# Edits to a minibinder against an acyl-CoA thioesterase

The binder covered the edge of a β-sheet, a neighbouring helical surface and nearby loops on an acyl-CoA thioesterase from Pseudomonadota. All structures and binding outcomes here came from computation, not experiment.

Target: MQMLENKIIQRVEWGDCDAADIVFYPQYFRWFDRATAALFESVGLPVRKLSETYGVLGIPLVDASASFRSPSTYGDDLEITTHIQEWRSKTFVLSHRMMNGDRLAVEGTEIRVWAEKHPTEPGRIRAKRIPDELKALIPAKT

Starting binder, 67 residues: VDFLFYLIYEALEKNDPEFRKAYLKLAESNGDVSVKISIRFLYDFNEDDDLEFTFYPFVVYISVESN

The binder laid its first helix on target Phe24, Tyr25, Pro26 and Phe29, paired its first strand with target residues 62–68, and extended a loop to target Ile125. Each candidate was compared with the parent, the best design up to that point. Residues are the binder's unless marked as the target's.

1. The first candidate was p.Tyr9Phe/p.Ser38Tyr/p.Ile39Arg/p.Phe53Met. Tyr9 had touched target Phe24 and Pro26, Ser38 had grazed target Ala64 and Ser65, Ile39 had rested on target Phe29, and Phe53 on target Ile125. Predicted affinity decreased. No reliable complex emerged, so the cause was uncertain, although a charged arginine would plausibly fit poorly where isoleucine met an aromatic ring.

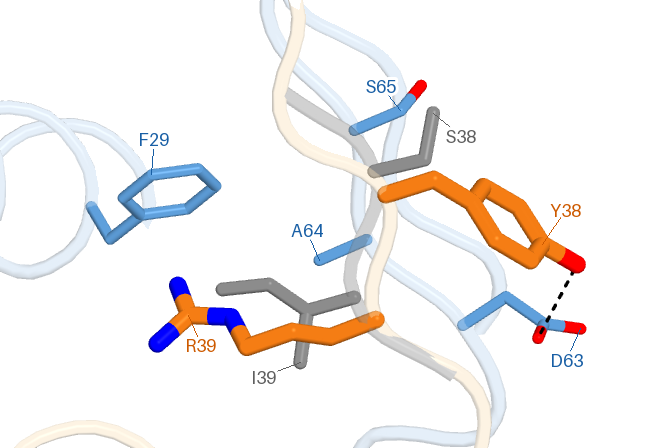
Edits p.Ile39Arg and p.Ser38Tyr near target Phe29, Ala64 and Ser65, with old side chains gray, new ones orange and target residues blue. Here and below, any dashes link polar atoms that lie close in one sampled model; the discussion ignores those that don't recur across predictions.

2. In p.Asp2Trp/p.Phe19Asp/p.Asp49Trp, Asp2 and Asp49 had formed salt bridges with target Arg30 and Lys90, respectively, and Phe19 had touched target Tyr25. Predicted affinity was essentially unchanged. Trp2 and Asp19 found no lasting partner, while Trp49 kept a backbone hydrogen bond to target Ala127 and leaned against it. Neither salt bridge appeared essential, perhaps because water competes well for exposed charges.

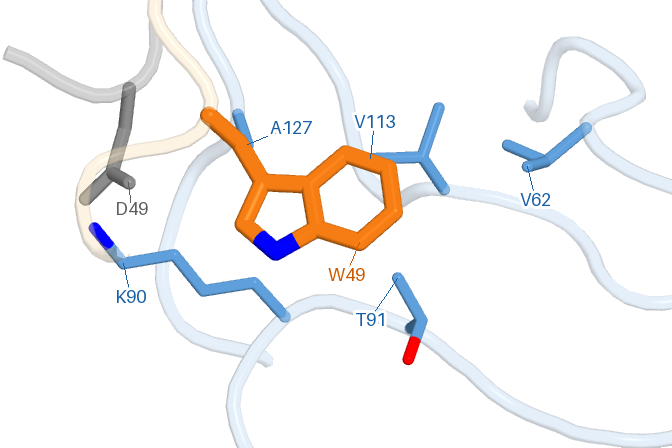
Edit p.Asp49Trp beside target Lys90, Val113 and Ala127.

3. Next came p.Phe19Ser/p.Tyr43Arg/p.Asp48Gln. Besides the contact of Phe19 with target Tyr25, Tyr43 had touched target Val62 and hydrogen-bonded to the target Leu61 backbone; Asp48 had only brushed target Arg126. Predicted affinity held level. Ser19 hardly reached its partner, and Arg43 and Gln48 had none. Leu42 and Phe45 now met target Val62, possibly compensating.

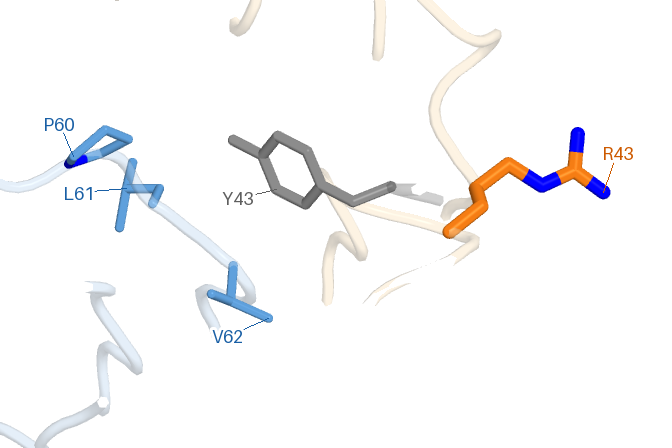
Edit p.Tyr43Arg beside target Pro60, Leu61 and Val62.

4. Candidate p.Phe5Tyr/p.Phe41Tyr/p.Asp49Gly altered Phe5, which lay on target Phe29 and Arg30, Phe41, on target Leu61 and Val62, and Asp49, paired with target Lys90. There was no appreciable change in predicted affinity. Tyr5 added contact with target Asp33 and a hydrogen bond to the target Arg30 backbone, but Tyr41 lost target Leu61 and Gly49 traded the salt bridge for a backbone hydrogen bond. Gains and losses may have cancelled.

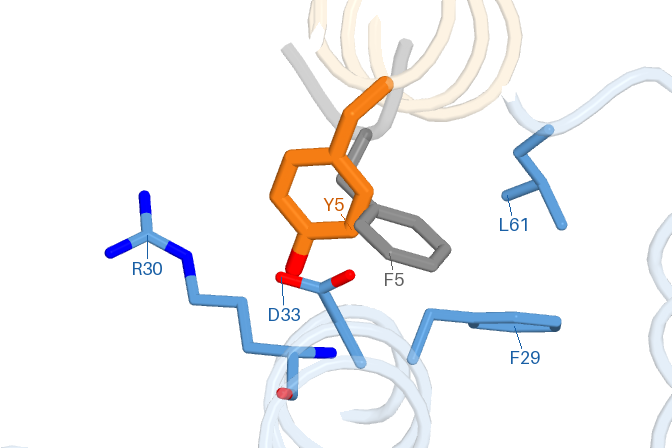
Edit p.Phe5Tyr near target Phe29, Arg30 and Asp33, with the old binder overlaid on the new pose.

5. In p.Ile37Val/p.Phe53Tyr/p.Phe55Tyr, Ile37 had sat against target Tyr25, Phe29 and Phe68, Phe53 had touched target Ile125, and Phe55 had lacked a regular partner. Predicted affinity increased greatly, and this candidate became the parent. Val37 kept the same contacts with a smaller, strand-favoring side chain. Tyr53 spread across target Gly123, Arg124 and Ile125, forming a backbone hydrogen bond with the glycine, while Tyr55 stayed off the target. Better loop anchoring may have helped, but no edit was isolated.

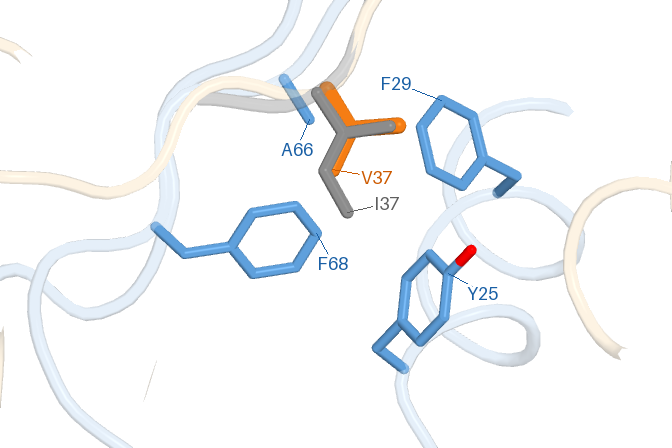
Edit p.Ile37Val among target Tyr25, Phe29, Ala66 and Phe68.

6. The edits p.Asp16Tyr/p.Ser38His/p.Arg40Lys replaced Asp16, now against target Phe24, Ser38, at the margin of target Ala64 and Ser65, and Arg40, which had no persistent contact in this parent. An increase in predicted affinity made this the new parent. Tyr16 lay on target Phe24 and Tyr25 and hydrogen-bonded to target Asp18. His38 bonded to target Asp63, which Lys40 only grazed. A ring with a hydroxyl probably suited an aromatic patch bordered by an acid better than aspartate had.

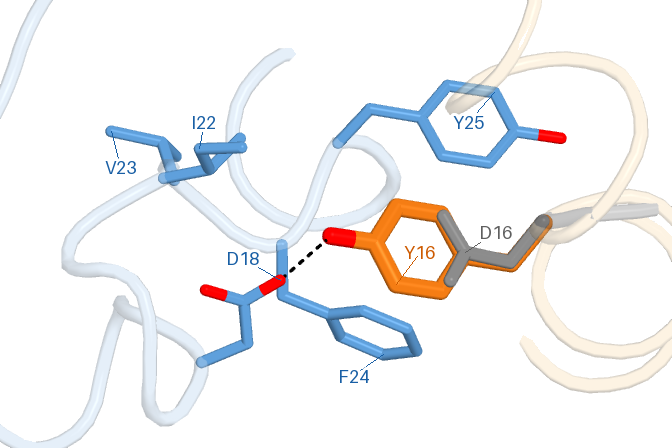
Edit p.Asp16Tyr beside target Asp18, Phe24 and Tyr25.

7. Before p.Phe19Trp/p.Leu26Trp/p.Lys36Ala, Phe19 had touched target Tyr25 and Phe68, Leu26 target Phe68, Arg69 and Ser70, and Lys36 target Ser67. Predicted affinity decreased. Those contacts all persisted, and Trp26 even added target Pro71 and hydrogen bonds to the target backbone. However, the Arg20 salt bridge to target Asp18 and the Tyr23 bond to target Ser72 disappeared, suggesting that the bulkier rings displaced the helix.

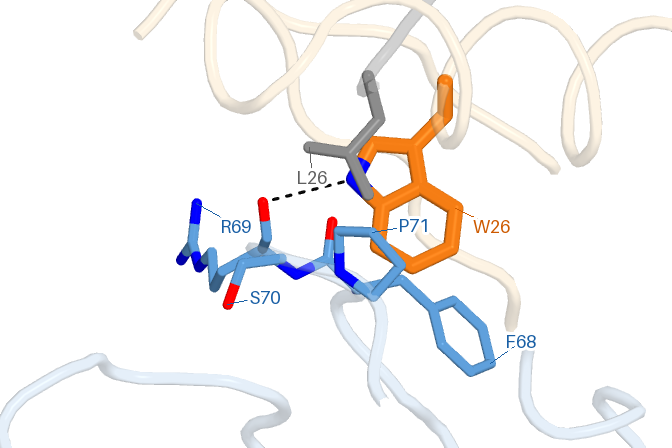
Edit p.Leu26Trp beside target Phe68, Arg69, Ser70 and Pro71.

8. Candidate p.Val35Glu/p.Phe45Asp/p.Asp49Glu changed Val35, which met target Phe68 through both backbone and side chain, Phe45, which lay on target Val62, Val113 and Ala127, and Asp49, which skimmed target Lys90. Predicted affinity decreased sharply, and the binder could not be placed with confidence. Putting carboxylates at two hydrophobic contacts was a likely cause, since burying a charge is costly.

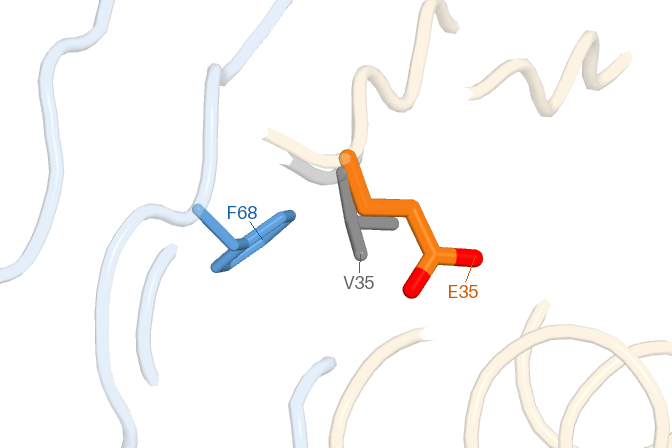
Edit p.Val35Glu beside target Phe68.

9. With p.Val35Gln/p.Phe41Leu/p.Phe45Asp, the same contacts of Val35 and Phe45 were involved, along with those of Phe41 on target Val62 and Asp63. The decrease in predicted affinity was large. Gln35 kept its backbone bond to target Phe68 but lost the side-chain contact, Leu41 paired with target Val62, and Asp45 came away from the target. Backbone pairing apparently could not make up for lost hydrophobic contact.

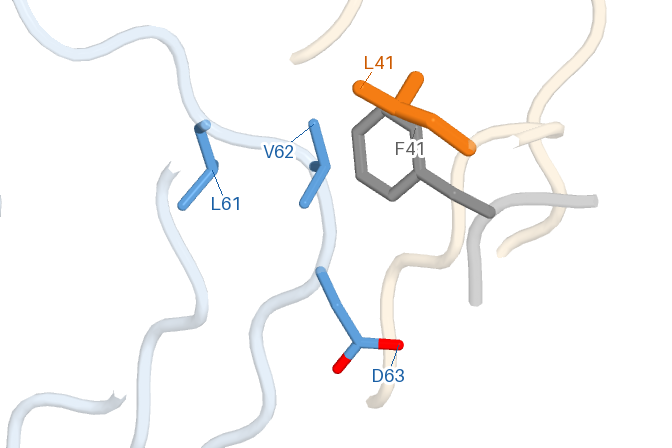
Edit p.Phe41Leu beside target Leu61, Val62 and Asp63.

10. In p.Leu12His/p.Val35Glu/p.Asp48Phe, Leu12 had nestled against target Tyr25, Pro26 and Phe29, Val35 had covered target Phe68, and Asp48 had lightly touched target Lys90. Predicted affinity decreased steeply, with no dependable binding pose. Both His12 and Glu35 brought polar groups to the target's aromatic cluster, and either could have been responsible.

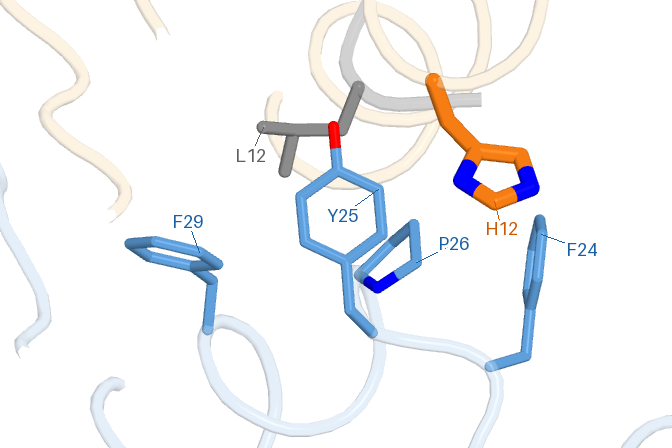
Edit p.Leu12His near target Tyr25, Pro26 and Phe29, with the candidate overlaid on the parent's pose.

11. The next set was p.Leu12Ile/p.Phe19Val/p.Lys36Leu/p.Glu52Asp. Leu12 and Phe19 had shared target Tyr25, Lys36 had touched target Ser67, and Glu52 had formed a salt bridge with target Arg124. Predicted affinity decreased. Ile12 only grazed target Tyr25, Val19 lost target Phe68, and the shorter Asp52 lost the salt bridge; Leu36 retained its contact. Tyr16 also lost its contacts with target Asp18, Phe24 and Tyr25, so β-branched side chains may have seated the helix less well.

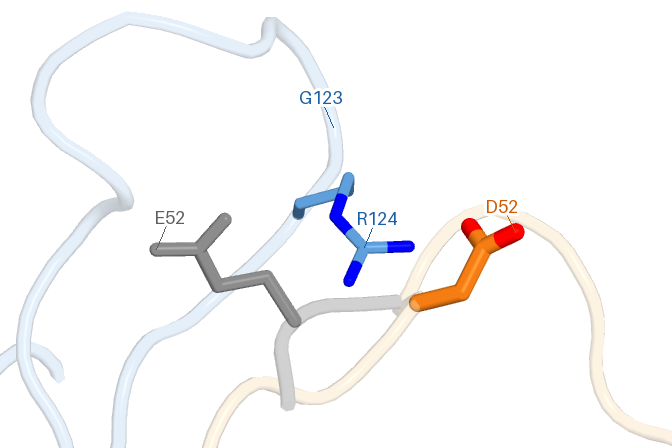
Edit p.Glu52Asp near target Gly123 and Arg124, with the old binder overlaid on the new pose.

12. In p.Asn15Gly/p.Ile39Val/p.Phe41Val/p.Tyr53Trp, Asn15 had brushed target Tyr25, Ile39 had touched target Phe29 and Ala64, Phe41 target Val62 and Asp63, and Tyr53, in this parent, only target Ile125. Predicted affinity increased, and the edits were carried forward. Trp53 spanned target Pro60, Val62, Val113 and Ile125, with a backbone bond to the last. Val39 and Val41 both paired with the target strand, Gly15 remained marginal, and Val1 gained a hold on target Asp33, Ala37 and Val47. The broad indole plausibly filled a hydrophobic hollow, perhaps in room left by Val41.

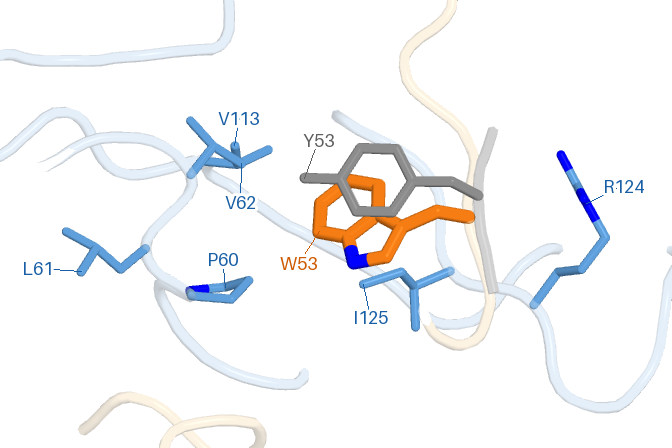
Edit p.Tyr53Trp among target Pro60, Val62, Val113 and Ile125.

13. Candidate p.Phe3Leu/p.Tyr9Val/p.Leu26Phe/p.Leu51Gln replaced four nonpolar or aromatic contacts: Phe3 on target Leu57, Gly58, Pro60 and Ile125; Tyr9 on target Phe24, Pro26 and Arg30; Leu26 on target residues 68–70; and Leu51 on target Val113 and Ala127. A large decrease in predicted affinity followed. Leu3 detached, Val9 scarcely reached the target, Phe26 exchanged target Phe68 for Pro71, and Gln51 had only a backbone bond to target Arg126. Val1 also lost its hold. The losses probably added up.

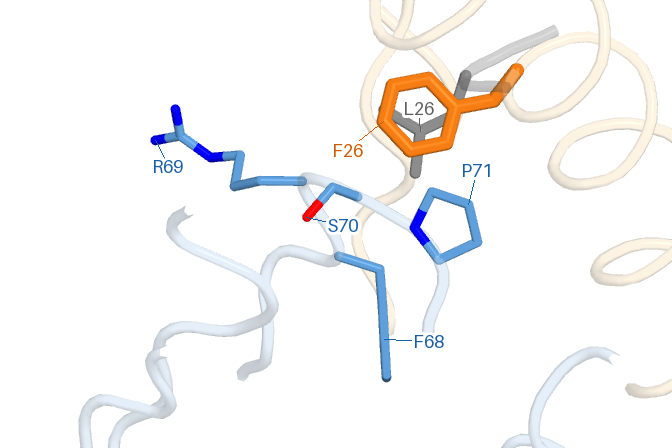
Edit p.Leu26Phe beside target Phe68, Arg69, Ser70 and Pro71.

14. In p.Val1Asn/p.Phe19Pro/p.Ala27Val/p.Lys40Gly, Val1 had lain against target Ala37, Val47 and Ile59, Phe19 against target Tyr25 and Phe68, Ala27 lightly against target Pro71, and Lys40 against target Asp63. Predicted affinity decreased markedly, and no trustworthy pose was obtained. Proline in a helix and glycine in a strand could have destabilized the binder itself, while asparagine was a poor match for the nonpolar neighbours of Val1.

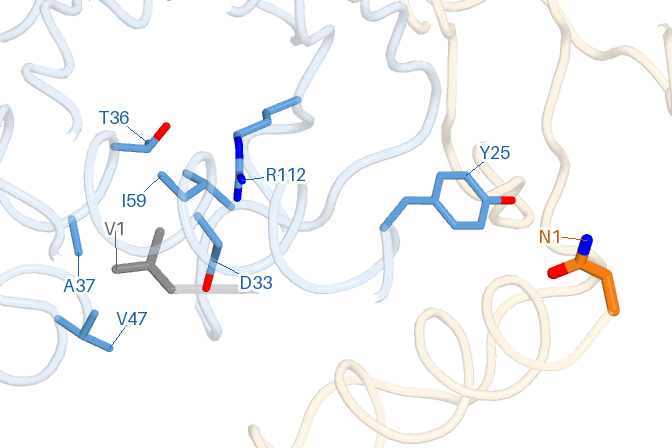
Edit p.Val1Asn near target Ala37, Val47 and Ile59, with the candidate overlaid on the parent's pose.

15. The edits p.Val1Met/p.Phe3Glu/p.Leu26Val/p.Phe45Ala involved Val1 and Phe3, on the nonpolar surface around target Ile59 and Pro60, Leu26, on target residues 68–70, and Phe45, on target Val62. Predicted affinity decreased. Met1 only skimmed target Leu57, Glu3 had no stable partner, and Asp2 lost its hydrogen bonds to target Asp33 and Leu61. Val26 hardly reached target Arg69, though Ala45 still met target Val62. Release of the N-terminus was a plausible contributor.

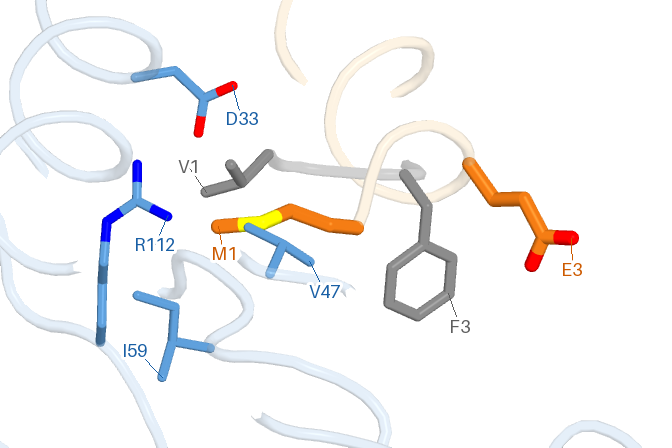
Edits p.Val1Met and p.Phe3Glu near target Asp33, Val47 and Ile59, with the old binder overlaid on the new pose.

16. Before p.Leu4Tyr/p.Tyr23Phe/p.Trp53Tyr, Leu4 had grazed target Pro60 and Ile125, Tyr23 had touched target Ile22 and Pro71 and bonded to the target Ser72 backbone, and Trp53 had occupied the hollow by target Val62. This set decreased predicted affinity. Tyr4 settled on target Ile125, and Phe23 added target Phe68 and Ser70 but lacked the bonding hydroxyl. Tyr53 merely brushed target Val62, consistent with a need for the larger ring in this parent.

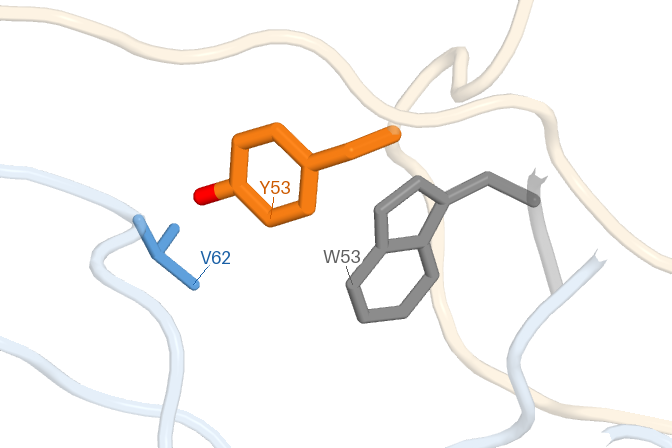
Edit p.Trp53Tyr near target Val62, with the old binder overlaid on the new pose.

17. Candidate p.Val35Tyr/p.Val37Asp/p.His38Phe edited the pairing strand, where Val35 had touched target Phe68, Val37 target Tyr25, Phe29 and Phe68, and His38 had hydrogen-bonded to target Asp63. Predicted affinity decreased greatly, leaving no credible model of the complex. Asp37 would have pointed a charge into the aromatic cluster, Tyr35 may have been too bulky, and Phe38 could not have kept the side-chain hydrogen bond.

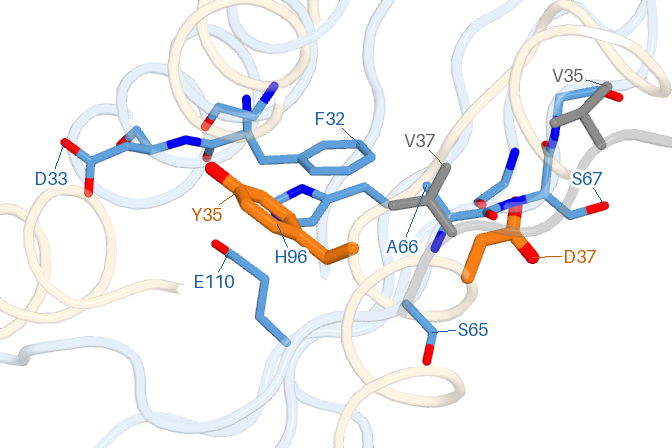
Edits p.Val37Asp and p.Val35Tyr near target Phe29, Ala66 and Phe68, with the candidate overlaid on the parent's pose.

Candidate 12, which inherited edits from candidates 5 and 6, was the best overall. Its interface was modelled with confidence, and its predicted affinity was far above that of the starting binder.

Final sequence: VDFLFYLIYEALEKGYPEFRKAYLKLAESNGDVSVKVHVKVLYDFNEDDDLEWTYYPFVVYISVESN

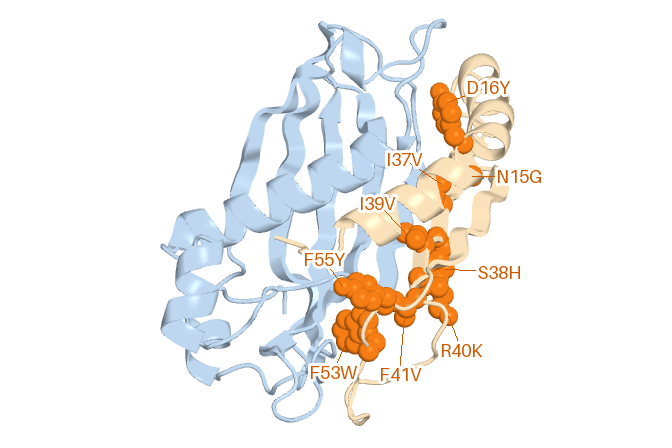
The final complex, with the target pale blue, the binder pale orange and side chains that differ from the start as orange spheres.

The predictions favored a strand paired with target residues 62–68, carrying compact, nonpolar valines at binder positions 35, 37, 39 and 41. On the helix, they favored leucine at 12 and 26 and aromatic rings at 9, 16, 19 and 23, covering the surface around target Phe24, Tyr25 and Phe68. Trp53 and Leu51 suited the hydrophobic surface around target Val113, and Val1 and Phe3 that around target Ile59. Hydrogen bonds from Tyr16, Tyr23 and His38 complemented this core, whereas the starting salt bridges of Asp2 and Asp49 seemed dispensable.

The predictions disfavored charged or polar side chains at binder positions 12, 35, 37 and 39, aspartate at 45, proline within the helix, and larger or smaller replacements for Leu26. Because edits always came in groups, each single-position preference remained an inference.